Design review of a minibinder against a Bacteroidota TonB-dependent receptor

The target was a TonB-dependent receptor from Bacteroidota, or possibly one domain of it: MKRMILSIMFVALLGFIYADNEGTGSGDAPATPVQTISLSGKVIDFNSGEVLTGVEVTLEGTDIKAYTDFDGNFEIEEVKPGNYNIIASYISYDKSLIENFKADVENNEVDIKLQSSK

The starting design was a helical minibinder of 94 residues: SLGAAKRRYLRLFARVFDALAELEANPTEESRRRAIEKAEEFRRYAERFRRRVKNDPTVSERRKRSIRRMIESHGRMIQEELEEEERRRRARAQ

In silico complex, binder last:
Amino acid sequence: MKRMILSIMFVALLGFIYADNEGTGSGDAPATPVQTISLSGKVIDFNSGEVLTGVEVTLEGTDIKAYTDFDGNFEIEEVKPGNYNIIASYISYDKSLIENFKADVENNEVDIKLQSSK
Amino acid sequence: SLGAAKRRYLRLFARVFDALAELEANPTEESRRRAIEKAEEFRRYAERFRRRVKNDPTVSERRKRSIRRMIESHGRMIQEELEEEERRRRARAQ
Repeated sequence: MKRMILSIMFVALLGFIYADNEGTGSGDAPATPVQTISLSGKVIDFNSGEVLTGVEVTLEGTDIKAYTDFDGNFEIEEVKPGNYNIIASYISYDKSLIENFKADVENNEVDIKLQSSK
Repeated sequence: SLGAAKRRYLRLFARVFDALAELEANPTEESRRRAIEKAEEFRRYAERFRRRVKNDPTVSERRKRSIRRMIESHGRMIQEELEEEERRRRARAQ
């Protein structure tokens, strides 16, 4: 049975957290202190390991969306530190949900593996 | 630029994705028509994008092959989802 990516009713997740960006490492961070971070990662096919281009990545309870690029990478800028549910959705793949991801300066990368519904 | 062309490709693909998701959630004649419309718009651009990449001397042959396979995979996925919805539509009409 083939499954399309189902339209999901997003449930707002309470718990937005303001945090200072104190995790500036050896000059890799932007020059300004920020109250937001960039959340990034890669999406691959679970079975083949191939990168997946055009995967929609959303933070549940927000209107924030990003799509993976031609290398399978996504980036969501200006994310306030806090806990989020992350949803990855793709044509002909099962949705992936990562619950309670603690997004902060030291935990701002997440790799996602999607299972084909075929 | 090639960067702009890639961004347009992804934007048009995202519109197909959204239309297919709506069709699955709410299968009406309007949502079906919209999904077909977005798929056709994407297909036309994807062909132009494929040719642009093929003719770009700054892109390695390995990268050109990878992009071509990706485009073919996206087209196949969209076609299969539209065919599956058509089968569901016919089953509902029985």

The site comprised the target's strand residues Gly54, Glu56, Tyr67, Thr68, Asp69 and Tyr90 and its loop residues Thr53, Phe70, Asp71, Ile91, Ser92 and Tyr93. The binder met it mainly through helices 1 and 3. All structures and binding effects described here were computed, and experiments might show otherwise. Each round made one mutation in the reference, meaning the best binder so far, which at first was the starting design.

Round 1 tested Tyr9Leu in helix 1, where the tyrosine lay against the target's Phe70. The complex bearing this mutation was predicted to be far looser than with the reference. The variant could not be placed on the target with confidence. Leucine is hydrophobic but lacks a broad, flat ring, which may have been needed to meet the target's phenylalanine.

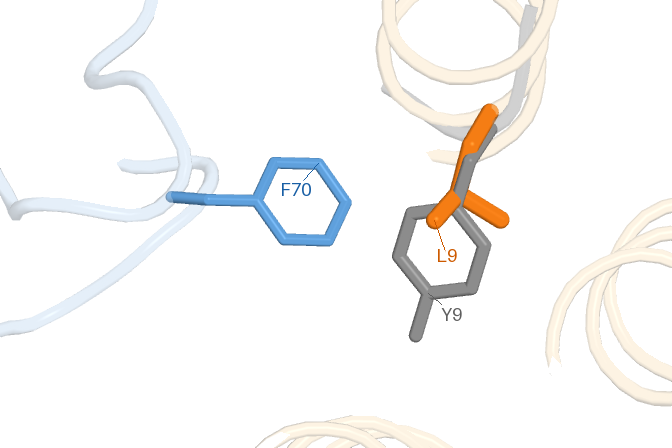
Tyr9Leu is laid onto the reference pose beside the target's Phe70, with the old side chain in gray, the new one in orange and the target in blue. The close-ups each come from a single predicted structure, whose polar contacts are dashed; a bond that most other predictions lack is treated as absent in the text.

Round 2 tested Glu81Ser in helix 3. The glutamate touched the target's Ile91 and hydrogen-bonded to its Ser92. Were the serine adopted, the target was expected to be held much more weakly. No reliable bound arrangement emerged, and serine was probably too short to reach that loop as glutamate had.

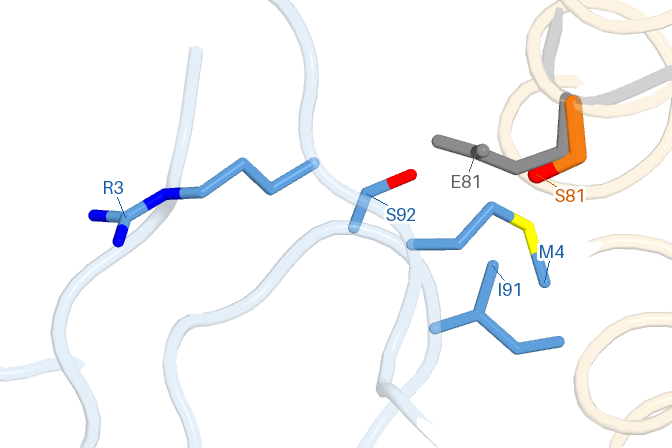
Glu81Ser is overlaid on the reference pose near the target's Ile91 and Ser92.

Round 3 made Phe49Leu in helix 2, at another ring in contact with the target's Phe70. The mutation appeared detrimental to predicted binding. The binder sat differently on the target, and its Leu49 made no lasting contact there. The smaller side chain may have left the enclosure around the target's Phe70 incomplete.

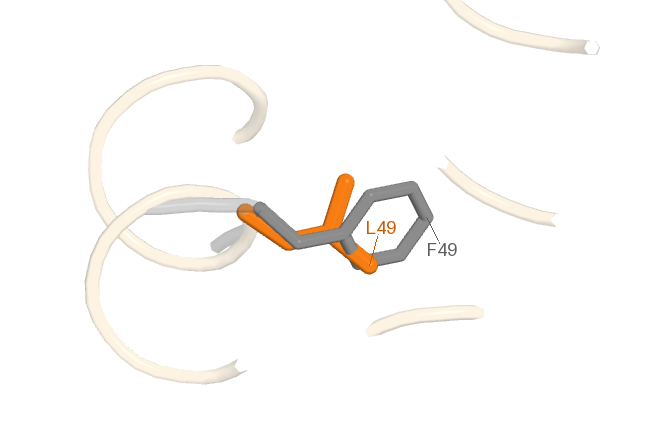
Phe49Leu is shown with the earlier binder laid onto the new pose and no target residue near enough to draw.

Round 4 tried Phe13His in helix 1, where the phenylalanine rested on the target's Gly54, Tyr90 and Ile91. With this mutation, the modelled association seemed to deteriorate sharply, and the binder's position became uncertain. Glycine leaves backbone exposed for a ring to lie on, and the smaller, more polar histidine was probably a poor cover for that patch and its hydrophobic neighbors.

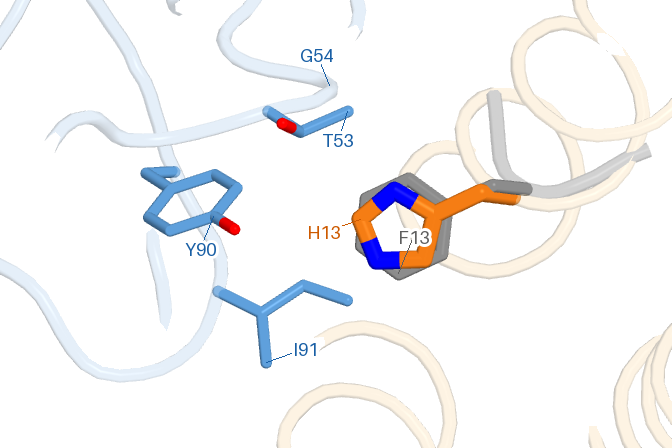
Phe13His is set on the reference pose among the target's Thr53, Gly54, Tyr90 and Ile91.

Round 5 tested Ala14Glu, at a helix 1 alanine that touched the target's Tyr67. When it was introduced into the reference, computed binding declined steeply. There was no trustworthy complex to inspect, but a longer, charged side chain plausibly fitted badly where a methyl group had met the ring.

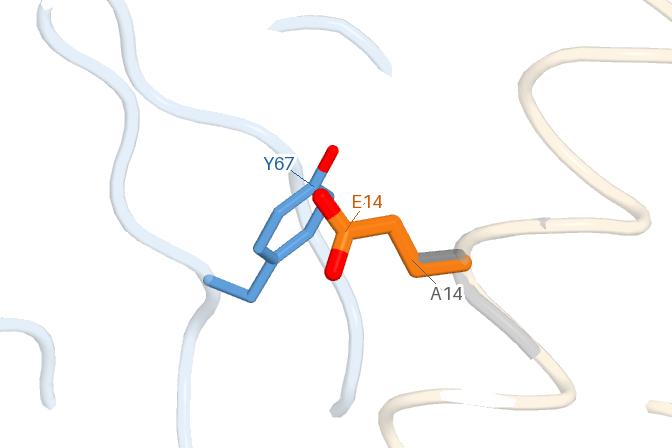
Ala14Glu is superimposed on the reference pose next to the target's Tyr67.

Round 6 made Glu81Arg, again replacing the glutamate that engaged the target's Ile91 and Ser92. The resulting complex was predicted to be much looser than with the reference, and its geometry was unresolved. Arginine has ample length, but reverses the charge and donates hydrogen bonds where glutamate accepts them. Together with the serine result, this suggested a need for both reach and an acceptor.

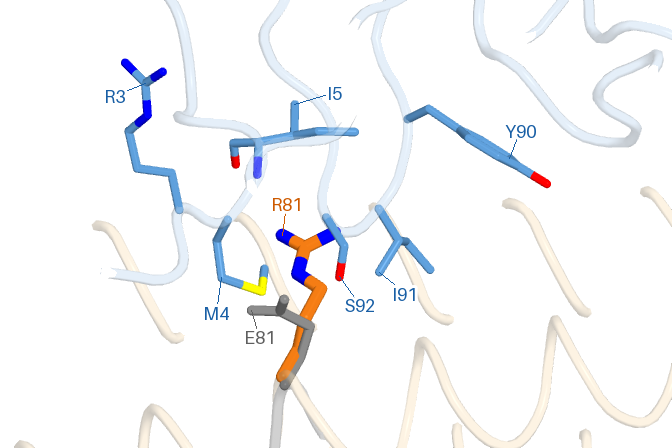
Glu81Arg is laid onto the reference pose near target residues including Tyr90, Ile91 and Ser92.

Round 7 tried Met77Phe in helix 3, where the methionine lay across the target's Tyr90 and Ile91. With phenylalanine adopted, the predicted hold on the target was far weaker. No dependable placement was found. A flexible methionine can mold itself to neighboring side chains in a way that a rigid ring probably could not.

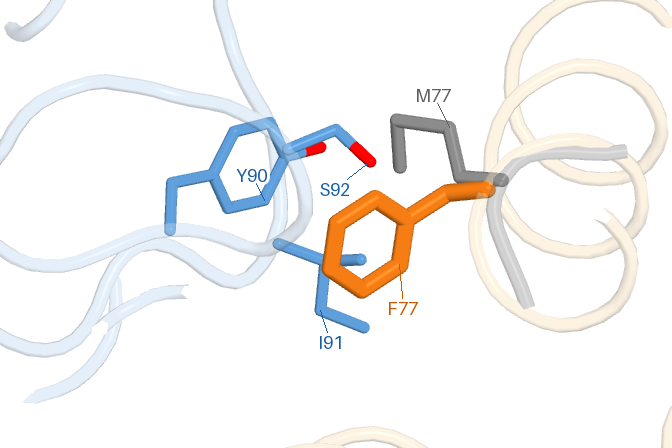
Met77Phe is overlaid on the reference pose by the target's Tyr90, Ile91 and Ser92.

Round 8 tested Phe17Ala in helix 1. The phenylalanine contacted the target's Glu56, Ser89, Tyr90 and Ile91. The mutation appeared highly beneficial to predicted binding, and the variant became the reference. Ala17 touched only the target's Ile91. The ring may have crowded the interface or kept water from the target's charged Glu56, a reminder that touching more residues need not mean fitting better.

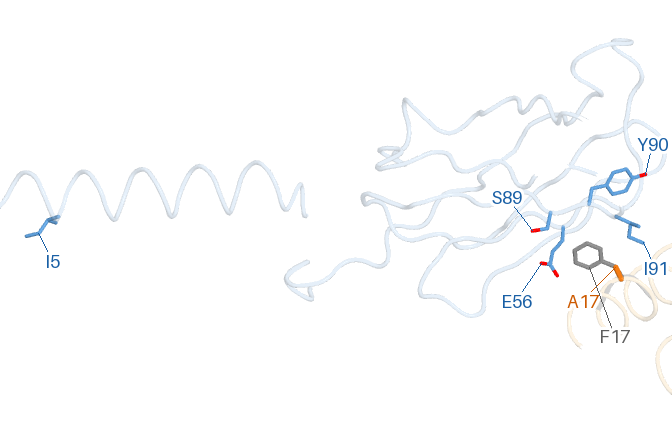
Phe17Ala is shown with target residues including Glu56, Ser89, Tyr90 and Ile91.

Round 9 made Met77Tyr in the new reference, whose methionine still lay on the target's Tyr90 and Ile91. With tyrosine, the computed association seemed to deteriorate greatly, leaving no credible bound structure. Both aromatic replacements had now fared badly, which pointed to the bulk and stiffness of the ring as the likely trouble.

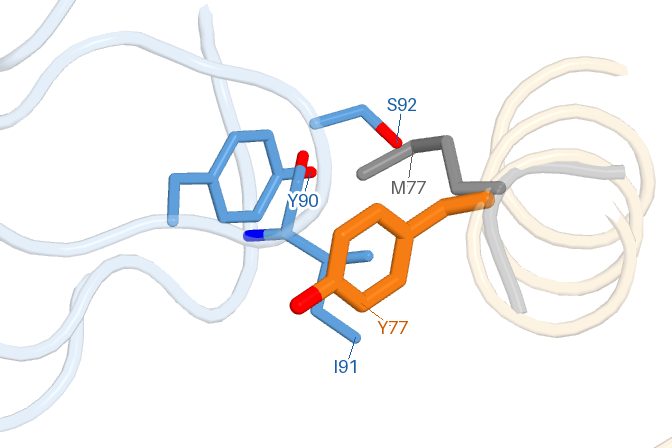
Met77Tyr is set on the reference pose beside the target's Tyr90, Ile91 and Ser92.

Round 10 tried Leu20Ser in helix 1, where the leucine met the target's Ile91. When serine was introduced, predicted binding fell a long way, and the binder could not be positioned reliably. A small polar residue probably removed hydrophobic cover from the target's isoleucine, and may also have made the helix less stable.

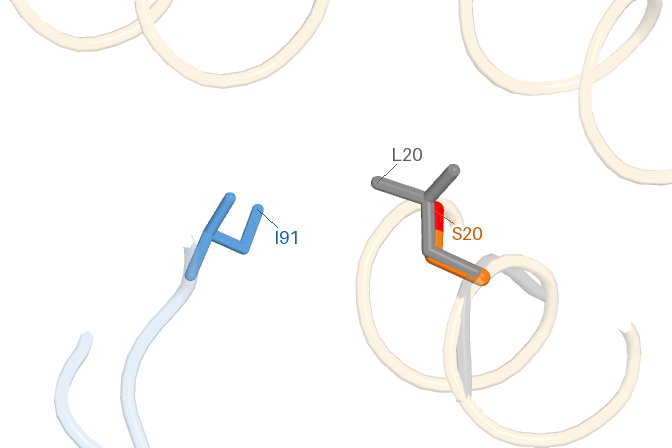
Leu20Ser is superimposed on the reference pose near the target's Ile91.

Round 11 tested His74Phe in helix 3. The histidine leaned on the target's Thr53 and hydrogen-bonded both to that residue's backbone and to the target's Tyr90. The modelled complex was likely far looser than with the reference, and its arrangement remained in doubt. Phenylalanine kept a ring but could form neither hydrogen bond, which probably accounted for the loss.

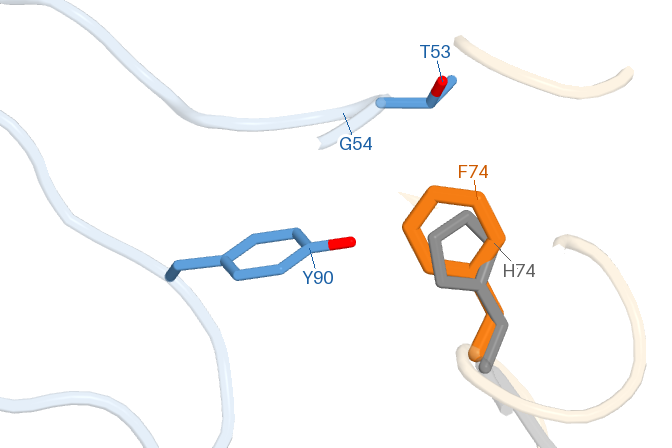
His74Phe is laid onto the reference pose with the target's Thr53, Gly54 and Tyr90.

Round 12 made Leu10Ile in helix 1, where the leucine touched the target's Phe70. With isoleucine adopted, the target was expected to be held more tightly, and the mutation joined Phe17Ala in the reference. Ile10 kept the old contact and also reached the target's Thr53, Tyr67 and Asp69. The two side chains are isomers, so branching closer to the backbone apparently matched this surface better.

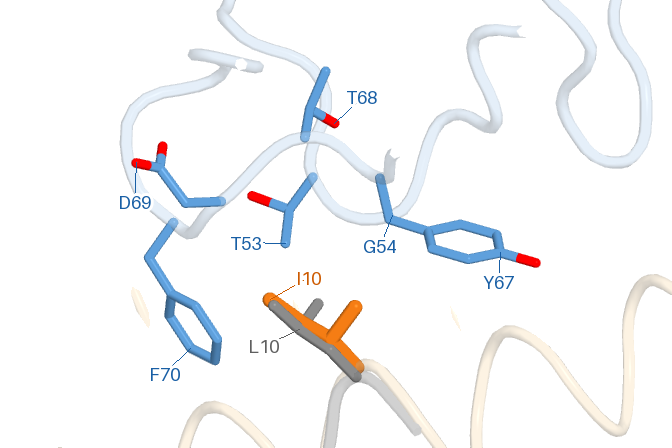
Leu10Ile is shown among target residues including Thr53, Tyr67, Asp69 and Phe70.

Round 13 tried Ile10Ser, replacing the side chain that now spanned the target's Thr53, Tyr67, Asp69 and Phe70. The mutation appeared severely detrimental to computed binding. No convincing binding mode remained. Serine presumably lacked the nonpolar bulk that leucine and isoleucine had both supplied.

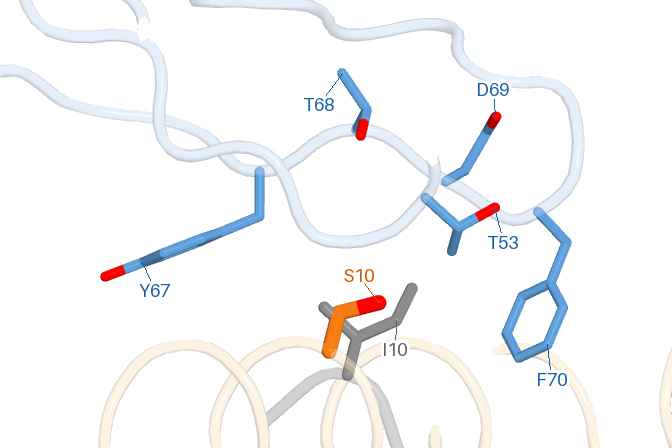
Ile10Ser is shown with the target's Thr53, Tyr67, Thr68, Asp69 and Phe70.

Round 14 tested His74Thr, at the histidine that bridged the target's Thr53 backbone and Tyr90. With threonine, the predicted association seemed to deteriorate badly, and the contacts could not be assigned with confidence. Threonine can hydrogen-bond but was probably too short to span those partners. Neither a nonpolar ring nor a small polar group had stood in for histidine.

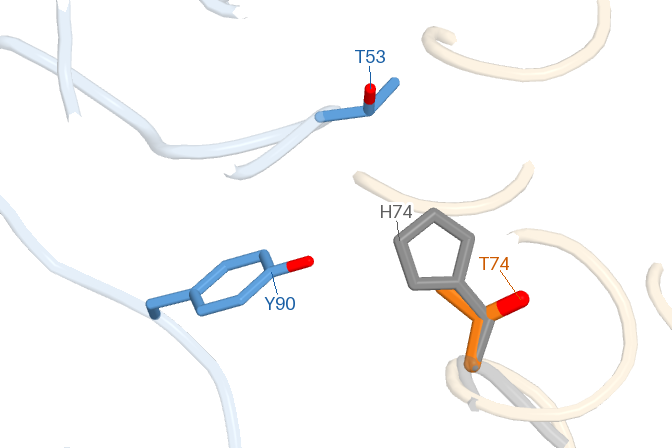
His74Thr is overlaid on the reference pose near the target's Thr53 and Tyr90.

Round 15 made Met70Thr in the binder's helix 3, where the methionine rested against the target's Thr53 and Phe70. When it was introduced, modelled binding improved, and the variant was carried forward as the reference. The threonine touched the same residues, so the contacts alone did not explain the gain. A more compact side chain may have let the helix settle more comfortably.

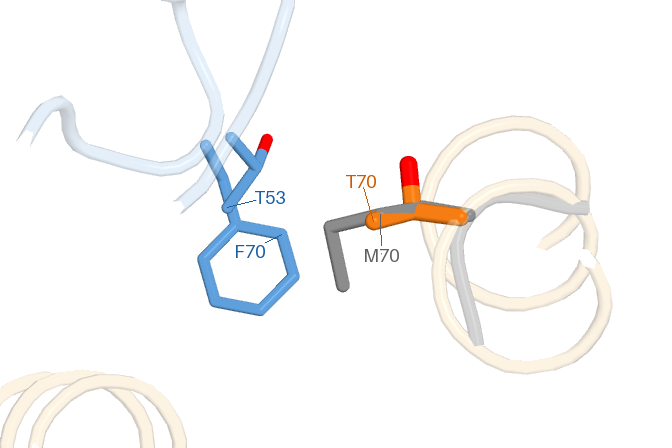
Met70Thr is shown by the target's Thr53 and Phe70, with the earlier binder laid onto the new pose.

Round 16 tried Ala14Phe, at the alanine facing the target's Tyr67. The complex was predicted to be looser than with the reference. Phe14 still touched that tyrosine, and elsewhere the binder's Glu81 gained a salt bridge to the target's Lys118. Those contacts gave no clear reason for the decline, but together with the glutamate result it suggested limited room at binder position 14.

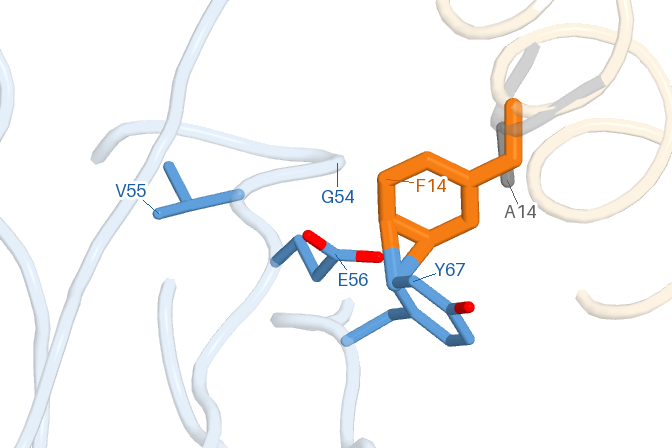
Ala14Phe is shown beside the target's Gly54, Val55, Glu56 and Tyr67.

Round 17 tested Arg11Lys in helix 1, where the arginine had no persistent contact with the target. Were lysine adopted, the target was expected to be held about equally tightly, so the reference kept arginine. Lys11 likewise had no regular partner, which probably explained the tolerance. Salt bridges appeared from the binder's Glu81 and Glu84 to the target's Lys118, without evident benefit.

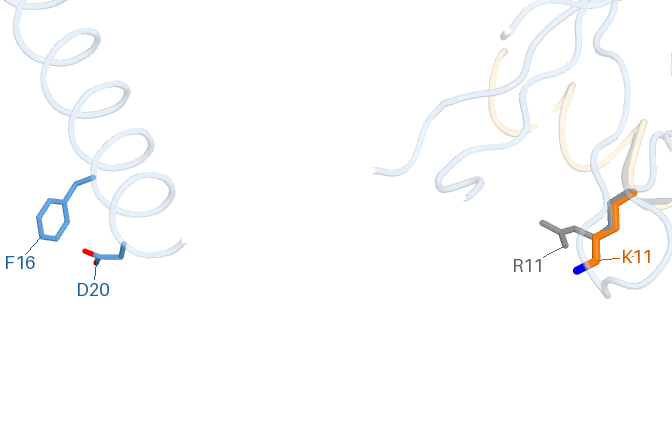
Arg11Lys is shown with the target's Phe16 and Asp20.

Round 18 made Thr70Tyr, at the binder threonine lying against the target's Thr53 and Phe70. The mutation appeared strongly detrimental to predicted binding. The tyrosine retained those contacts, touched the target's Val51 and hydrogen-bonded to its backbone, so lost contacts were not the explanation. With threonine ahead of methionine and tyrosine far behind threonine, bulk was the likely liability.

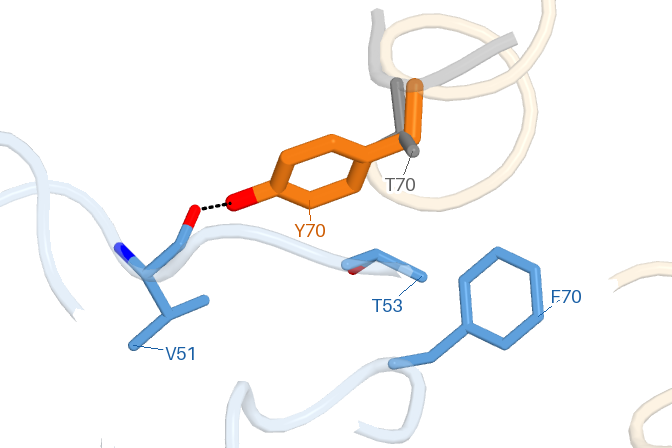
Thr70Tyr is shown next to the target's Val51, Thr53 and Phe70.

The best design carried Leu10Ile, Phe17Ala and Met70Thr. It had a confidently modelled interface and was predicted to bind far better than the starting design. Its sequence was: SLGAAKRRYIRLFARVADALAELEANPTEESRRRAIEKAEEFRRYAERFRRRVKNDPTVSERRKRSIRRTIESHGRMIQEELEEEERRRRARAQ

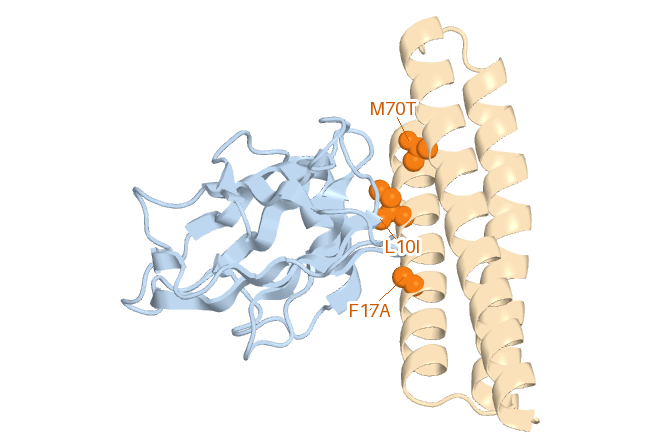
The whole final complex is shown with the target in pale blue, the binder in pale orange and the side chains from Leu10Ile, Phe17Ala and Met70Thr as orange spheres.

Overall, the predictions favored a binder that covered two hydrophobic features of the target and hydrogen-bonded between them. Around the target's Phe70, they preferred aromatic rings at binder positions 9 and 49, isoleucine at 10 and a compact threonine at 70. The binder's Lys6 and Ile67 also lined this patch, and its Arg63 paired with the target's Asp71, but none of those was varied.

Around the target's Tyr90 and Ile91, the predictions favored phenylalanine at binder position 13, a small alanine at 17 and a flexible methionine at 77, with another alanine at 14 facing the target's Tyr67. Leucine was preferred to serine at binder position 20, although it was no longer a direct contact in the final complex. The favored polar anchors were the binder's His74, bonded to the target's Thr53 backbone and Tyr90, and the binder's Glu81, bonded to the target's Ser92. The binder's Asp18 remained near the like-charged target Glu56, with untested consequences.

The predictions argued against large rings at binder positions 14, 17, 70 and 77, glutamate at 14, leucine at 9 or 49, polar replacements at 10, 13 and 20, and every substitute tried for His74 or Glu81. Added contacts were a poor guide by themselves, and side chains sized to the available space seemed to matter more.